User: The target is a type II toxin-antitoxin system RelE/ParE family toxin from Methanosarcinales.

Target sequence: MTYRVVTTPRFEKETKVLFKKDPVLFNRFKKAATSIRDNPECGKPLRNVLKGYRRVHVGHFVLIYEIDGDNNIITLVSFTHHDKAY

Starting nanobody, numbered sequentially along the chain: QVQLQESGGGLVQAGGSLRLSCAASGSISSFPAMGWYRQAPGKEREFVATIYYFGSTEYADSVKGRFTISRDNAKNTVYLQMNSLKPEDTAVYYCAVSKALLPDSEEDIDYWGQGTQVTVSS

Here is the predicted structure of the unmutated complex.
């Protein structure tokens, strides 16, 4: 069973200009998102205030996401440059 | 909750052009991916084109350079301009919108239109 990858308003706001200007970054993101869809636990689990979220690196950016195993949904929460990421 | 209605299909000779429209009953600006799929007789429905919330587009290899997807959020409408049509483009064309960002799977589509027939004669 394959998870469904959905976005959030925050994720879309952070990525709108980035993905338009940088197709290579968008292609790297698509590969990372596909890997998460096929293996949701591949990202590093986060702790403390971000407990329940996971992260992977995409170039110089951190993709934070959340797994809803009951509904087979991966929610993309944020996409932030690693110097400013949580 | 969103209803999609395609129009602009029809019969056209090879080499001709058609423009498909997809009118939505609700706002389409909240969907990260919108697109077109097609189904020829006896075949599975296949991806044609996607436009993302950031304005970039992707196309199936079979239509690259001939088809152009666009959208007008103010009119809640998605378009497919089809040029240099070939008989193998004959199919029912479906408008699709998705909350999912990975658009190549039919399972990720939330709303489908009813379809419009495109027939390209040789």
């Amino acid at each position: 069973m394959t998870y469904r990858v959905v976005t959030t308003p925050r994720f879309e706001k952070e990525t709108k200009v980035l993905f338009k200007k940088d197709p290579v970054l968008f292609n790297r993101f698509k590969k990372a998102a596909t890997s998460i869809r096929d293996n949701p636990e591949c990202g590093k689990p986060l702790r403390n205030v971000l407990k329940g979220y996971r992260r992977v690196h995409v170039g110089h950016f951190v993709l934070i996401y959340e797994i809803d195993g009951d509904n087979n949904i991966i929610t993309l929460v944020s996409f932030t440059h690693h110097d400013k990421a949580y | 909750q969103v209803q999609l209605q395609e129009s602009g299909g029809g019969l056209v000779q090879a080499g001709g052009s058609l423009r498909l429209s997809c009118a939505a009953s609700g706002s389409i600006s909240s969907f990260p991916a919108m697109g077109w799929y097609r189904q020829a007789p006896g075949k599975e429905r296949e991806f044609v084109a996607t436009i993302y919330y950031f304005g970039s587009t992707e196309y199936a290899d079979s239509v690259k350079g001939r088809f152009t997807i666009s959208r007008d959020n103010a009119k809640n409408t998605v378009y497919l301009q089809m040029n240099s049509l070939k008989p193998e483009d004959t199919a029912v064309y479906y408008c699709a919108v998705s909350k999912a960002l990975l658009p190549d799977s039919e399972e990720d589509i939330d709303y489908w239109g009813q379809g419009t027939q495109v027939t390209v004669s040789s």

All structures and binding changes here are computed predictions, not laboratory measurements.

What do the binder mutations Y52R, G55L and D108E do?

Advisor: Predicted binding is greatly reduced. In CDR2, R52 still lies against the target's F26, and L55, like the glycine, only grazes the target's K20. In CDR3, E108 gains a backbone hydrogen bond with the target's R4. Replacing an aromatic ring with a charge beside F26 may be the cost, but the mutations are not tested separately.

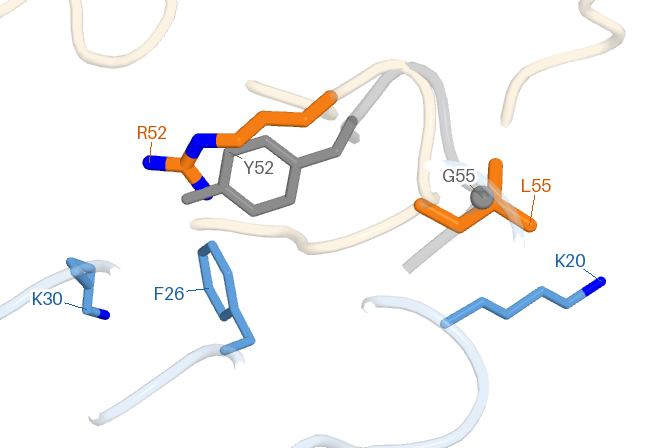
Y52R and G55L near the target's K20, F26 and K30, with old side chains gray, new ones orange and target residues blue. Only one of the repeated predictions is pictured each time, with dashes for its possible hydrogen bonds; the text goes by what most predictions agree on, which may be fewer bonds.

User: What about P32G, F54M and L102I?

Advisor: This mutant is predicted to bind much more weakly. G32 in CDR1 loses proline's light touch on the target's T7 and E12. M54 keeps the target's K16, F19 and F26 but lets go of K20, while I102 reaches the target's V5 and T34 as well as A33. Glycine may loosen CDR1, though the contacts alone hardly explain so large a drop.

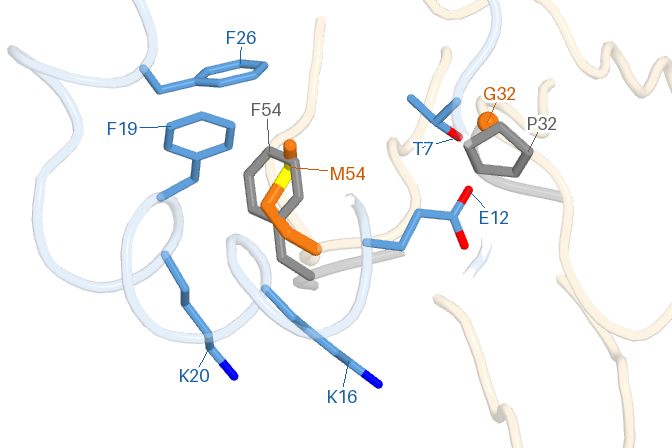
F54M and P32G with the target's T7, E12, K16, F19, K20 and F26.

User: And Y52I, F54M and L102M?

Advisor: Predicted affinity decreases. I52 stays against the target's F26, now joined by the binder's S56, and M102 adds the target's V5 to its A33 contact. M54 again loses the target's K20. Two aromatic rings are removed beside F26, and aliphatic replacements may fit that surface less well.

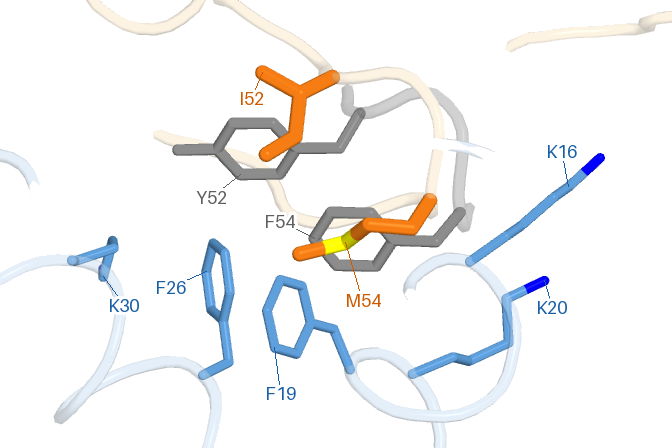
F54M and Y52I with the target's K16, F19, K20, F26 and K30.

User: How does Y53I with F54D fare?

Advisor: It is far less likely to bind, by the model, which cannot place it reliably. In the parent, Y53 rests on the target's E12 and hydrogen-bonds to its T15. Isoleucine has no hydroxyl for such a bond, and D54 would put a charge beside the target's hydrophobic F19 and F26. Either could be responsible.

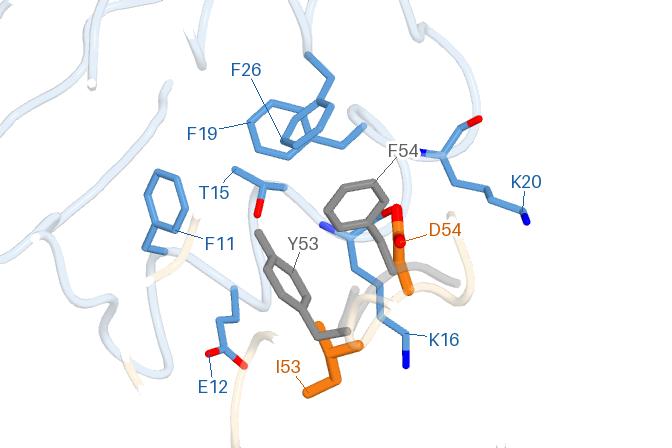
F54D and Y53I laid onto the parent's pose, near the target's E12, T15, F19 and F26.

User: What happens with A100L and L101E?

Advisor: Predicted affinity falls sharply, and no dependable complex emerges. The parent's L101 pairs backbone to backbone with the target's V5 and sets its side chain against the target's T7 and F29. Burying glutamate there is probably costly, though the bulkier L100 may contribute.

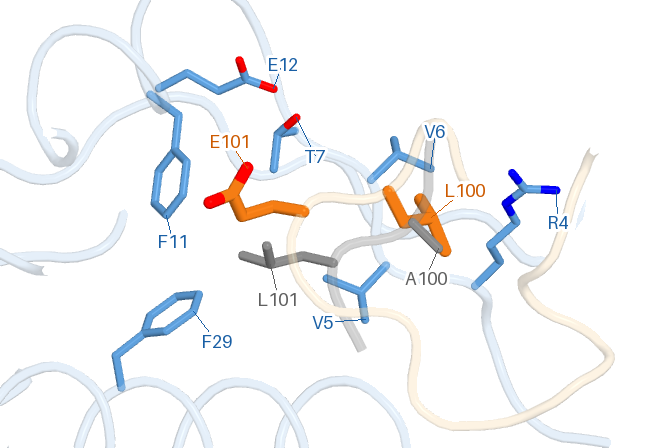
L101E and A100L laid onto the parent's pose, near the target's R4, V5, T7 and F29.

User: What about G55E and D110H?

Advisor: Predicted binding is reduced. E55 forms a salt bridge with the target's K20, but H110 gives up the one with the target's R4 and finds no lasting partner. This suggests the bridge to R4 is worth more than the new one.

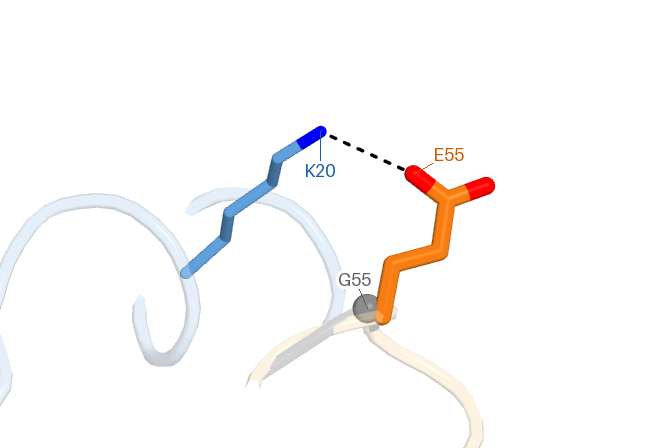
G55E beside the target's K20.

User: And A100D with L101I?

Advisor: Predicted binding is improved, and this mutant becomes the parent. Where A100 only brushed the target's strand, D100 sits against its R4 and V5 and forms a salt bridge with R4. I101 keeps the backbone bond and the contacts with the target's T7 and F29, and adds packing against V5. The binder's P32 also settles onto T7. An acid complements the arginine and a β-branched residue suits strand pairing, so both mutations may help.

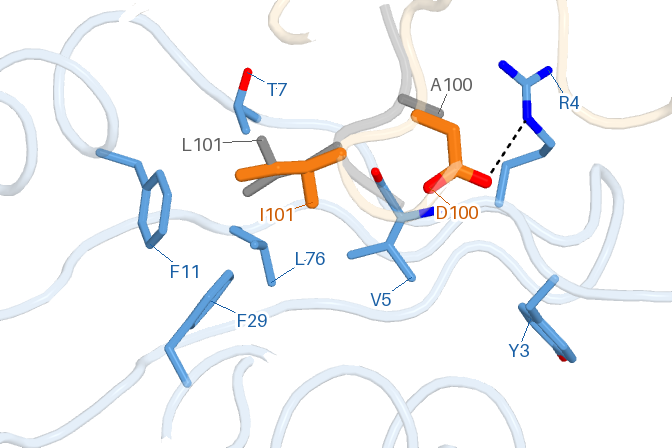
L101I and A100D with the target's R4, V5, T7 and F29.

User: What do Y52V, D100N and D110M do?

Advisor: They make binding much less likely, by the model, and the binder's placement becomes uncertain. Both acids that bridge to the target's R4 are gone, and valine offers the target's F26 much less surface than tyrosine. These losses plausibly add up.

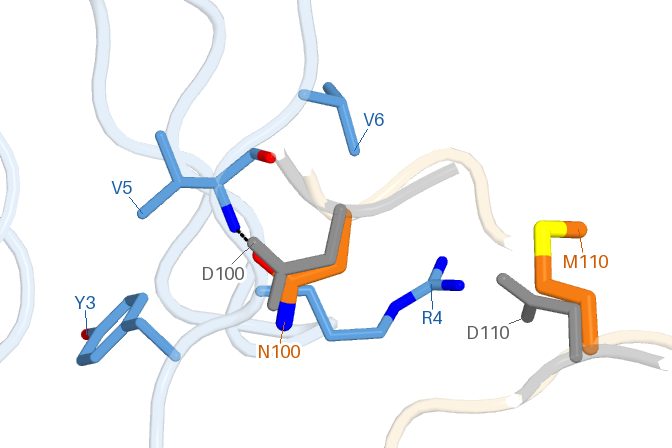
D100N and D110M near the target's Y3, R4, V5 and V6.

User: How about Y52F, D100Q and D108S?

Advisor: The mutant is predicted to bind more weakly. F52 still meets the target's F26. Q100 stays against the target's R4 and V5, but trades the salt bridge for a hydrogen bond to the V5 backbone. S108 loses a faint contact with R4, and the binder's P32 leaves the target's T7. Less negative charge near R4, or the missing tyrosine hydroxyl, could matter.

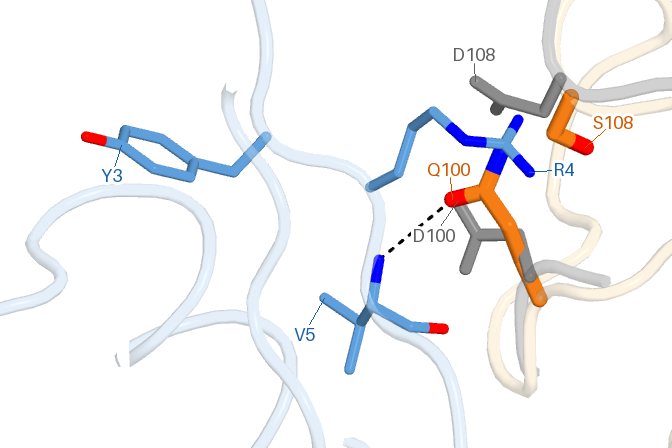
D100Q and D108S near the target's Y3, R4 and V5.

User: What if D108S is paired with F54N?

Advisor: Predicted affinity increases, and both mutations carry forward. The smaller N54 keeps the target's K16 and F19 while releasing K20 and F26. S108 now makes a backbone hydrogen bond with the target's R4. Elsewhere, the binder's Y53, S56 and L102 gain contacts with the target's K16, F26 and R37 respectively, although D100 loses its R4 salt bridge and V5 packing. The benefit may come from the whole interface resettling, and position 54 evidently can do without a ring.

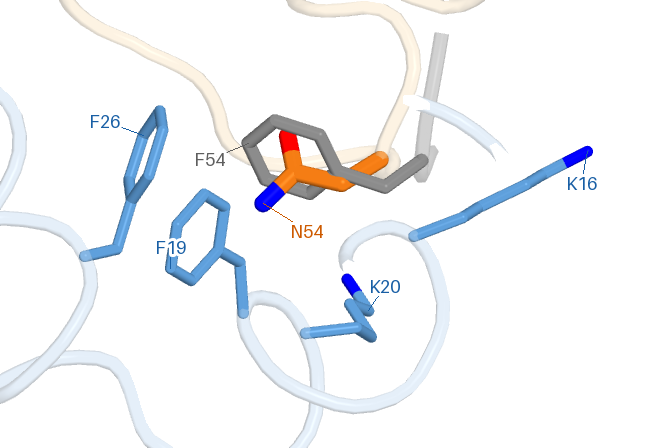
F54N with the target's K16, F19, K20 and F26.

User: What comes of S29L, S56N and K99Y?

Advisor: This mutant is predicted to bind more tightly and is the new parent. N56 stays on the target's F26 and adds a hydrogen bond to the backbone of its F19, while the binder's D100 regains packing against the target's V5. L29 loses serine's faint contact with the target's E12, and Y99, like the lysine, only skims the target's R4 to T7. The longer reach of the N56 amide is a plausible cause, though it is not isolated.

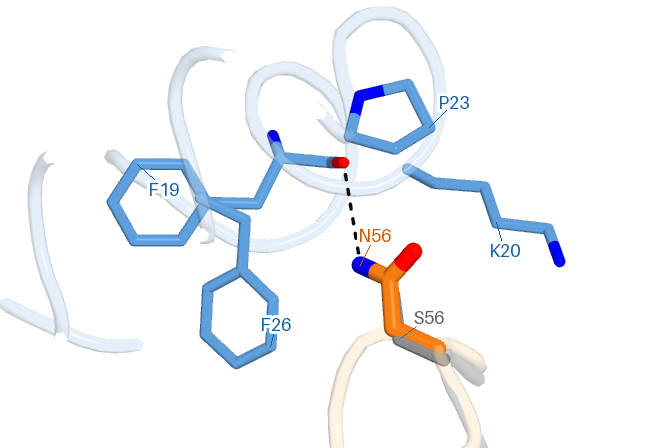
S56N with the target's F19, K20, P23 and F26.

User: And Y53P with D100R?

Advisor: Predicted binding is severely reduced, with no trustworthy arrangement of the complex. Proline removes the tyrosine that engages the target's E12, T15 and K16, and may distort CDR2. R100 would also bring a positive charge up to the target's R4, where repulsion is likely.

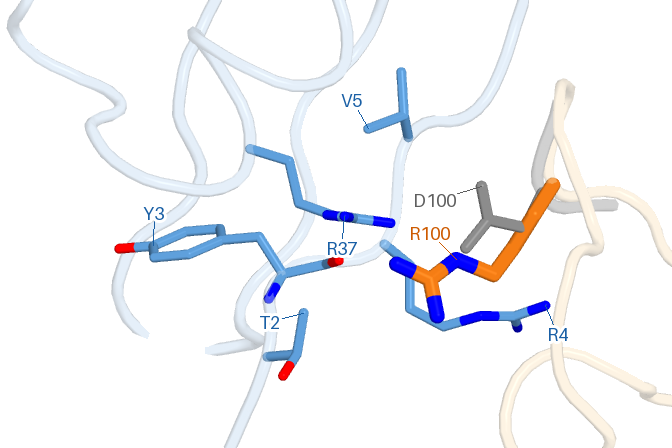
D100R laid onto the parent's pose, near the target's Y3, R4, V5 and R37.

User: What about Y99K and I101V?

Advisor: Predicted binding is essentially unchanged, so the parent stays. V101 preserves isoleucine's backbone bond and its contacts with the target's V5, T7 and F29, suggesting that either β-branched residue fits. Position 99 stays peripheral as lysine, which hints that K99Y contributes little to the earlier gain.

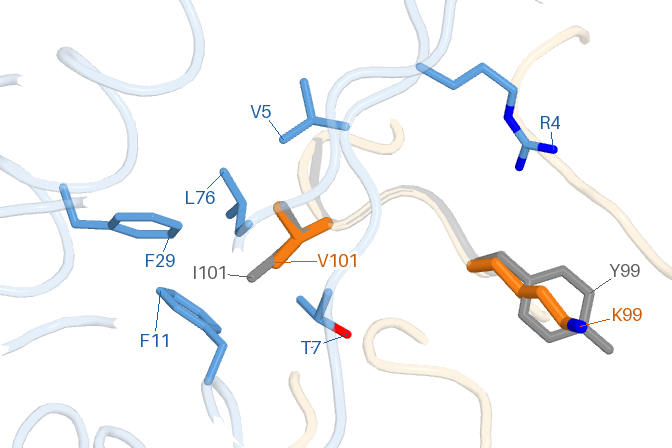
I101V and Y99K with the target's R4, V5, T7 and F29.

User: How do P32F and Y99L fare?

Advisor: By the model, the mutant is far less likely to bind, and it has no well-defined position on the target. The parent's P32 sits against the target's T7, where phenylalanine may be too large or may change the loop's shape. Y99 makes little contact, but an effect of leucine on CDR3 cannot be excluded.

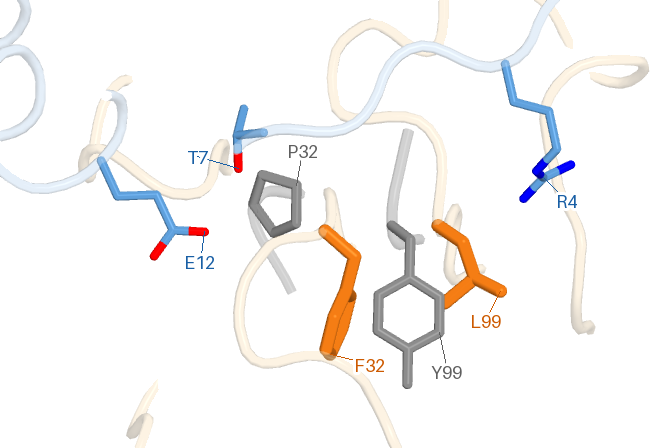
Y99L and P32F near the target's R4, T7 and E12.

User: What do Y52I, N56M and D100V do?

Advisor: Predicted affinity decreases steeply. I52 and M56 both still touch the target's F26, but M56 loses the hydrogen bond to the target's F19 backbone. V100 keeps only the target's R4, losing both packing and a hydrogen bond with V5. The binder's N54 also comes away from F19 and F26, and its L102 from V5. These hydrophobic side chains seem unable to replace polar ones that anchor to the target's backbone.

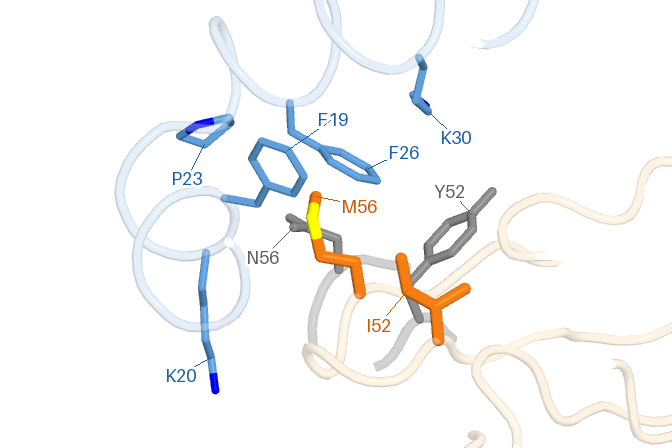
N56M and Y52I with the target's F19, P23, F26 and K30.

User: And Y99D with S108V?

Advisor: The pair is predicted to weaken binding greatly, and the binder shifts on the target. Neither new residue holds a stable contact, and the backbone hydrogen bond between S108 and the target's R4 disappears. An altered CDR3 conformation is possible, but the contacts do not show which mutation drives the shift.

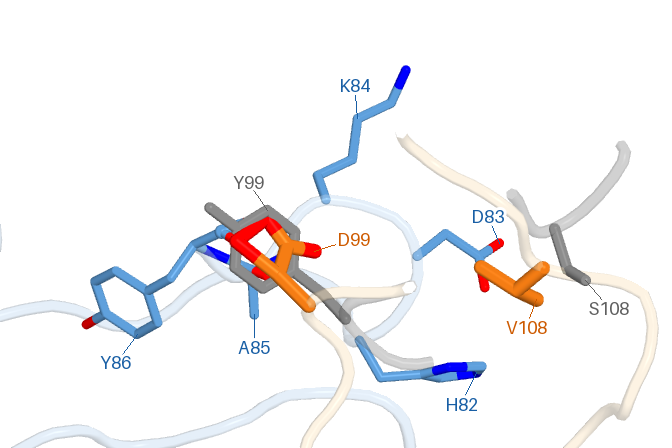
Y99D and S108V, with the parent laid onto the new pose, near the target's H82 to Y86.

User: Which design is best overall?

Advisor: The one carrying S29L, F54N, S56N, K99Y, A100D, L101I and D108S. It is predicted to bind far more tightly than the starting nanobody, with a confidently modelled interface.

Its sequence is: QVQLQESGGGLVQAGGSLRLSCAASGSILSFPAMGWYRQAPGKEREFVATIYYNGNTEYADSVKGRFTISRDNAKNTVYLQMNSLKPEDTAVYYCAVSYDILPDSEESIDYWGQGTQVTVSS

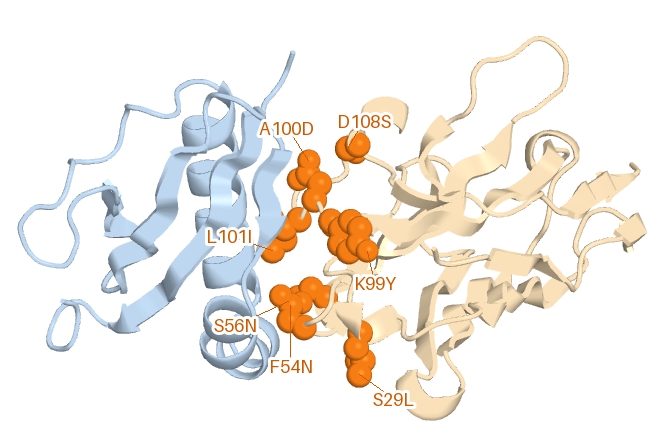
The whole final complex, with the target pale blue, the binder pale orange and side chains that differ from the start as orange spheres.

User: What does this target want from a binder?

Advisor: The predictions favor a CDR3 that pairs with the target's strand at V5. A β-branched hydrophobic residue at binder position 101, isoleucine or valine, covers the target's V5, T7 and F29, while L102 lies on the target's helix around A33. Acidic and small polar binder residues, S98, D100, S108 and D110, surround the target's R4. The binder's E58 and D104 add salt bridges to the target's K30 and R37.

In CDR2, they favor tyrosines at 52 and 53, against the target's F26 and its E12, T15 and K16 respectively. Asparagines suit 54 and 56, with N56 bonding to the target's F19 backbone. In CDR1, they favor keeping P32 against the target's T7.

They disfavor a charge at binder positions 52, 54 or 101, a positive or hydrophobic residue at 100, replacing P32 or Y53, and stripping the acids at 100 and 110. These preferences all come from combined mutations, so each position's share remains an inference.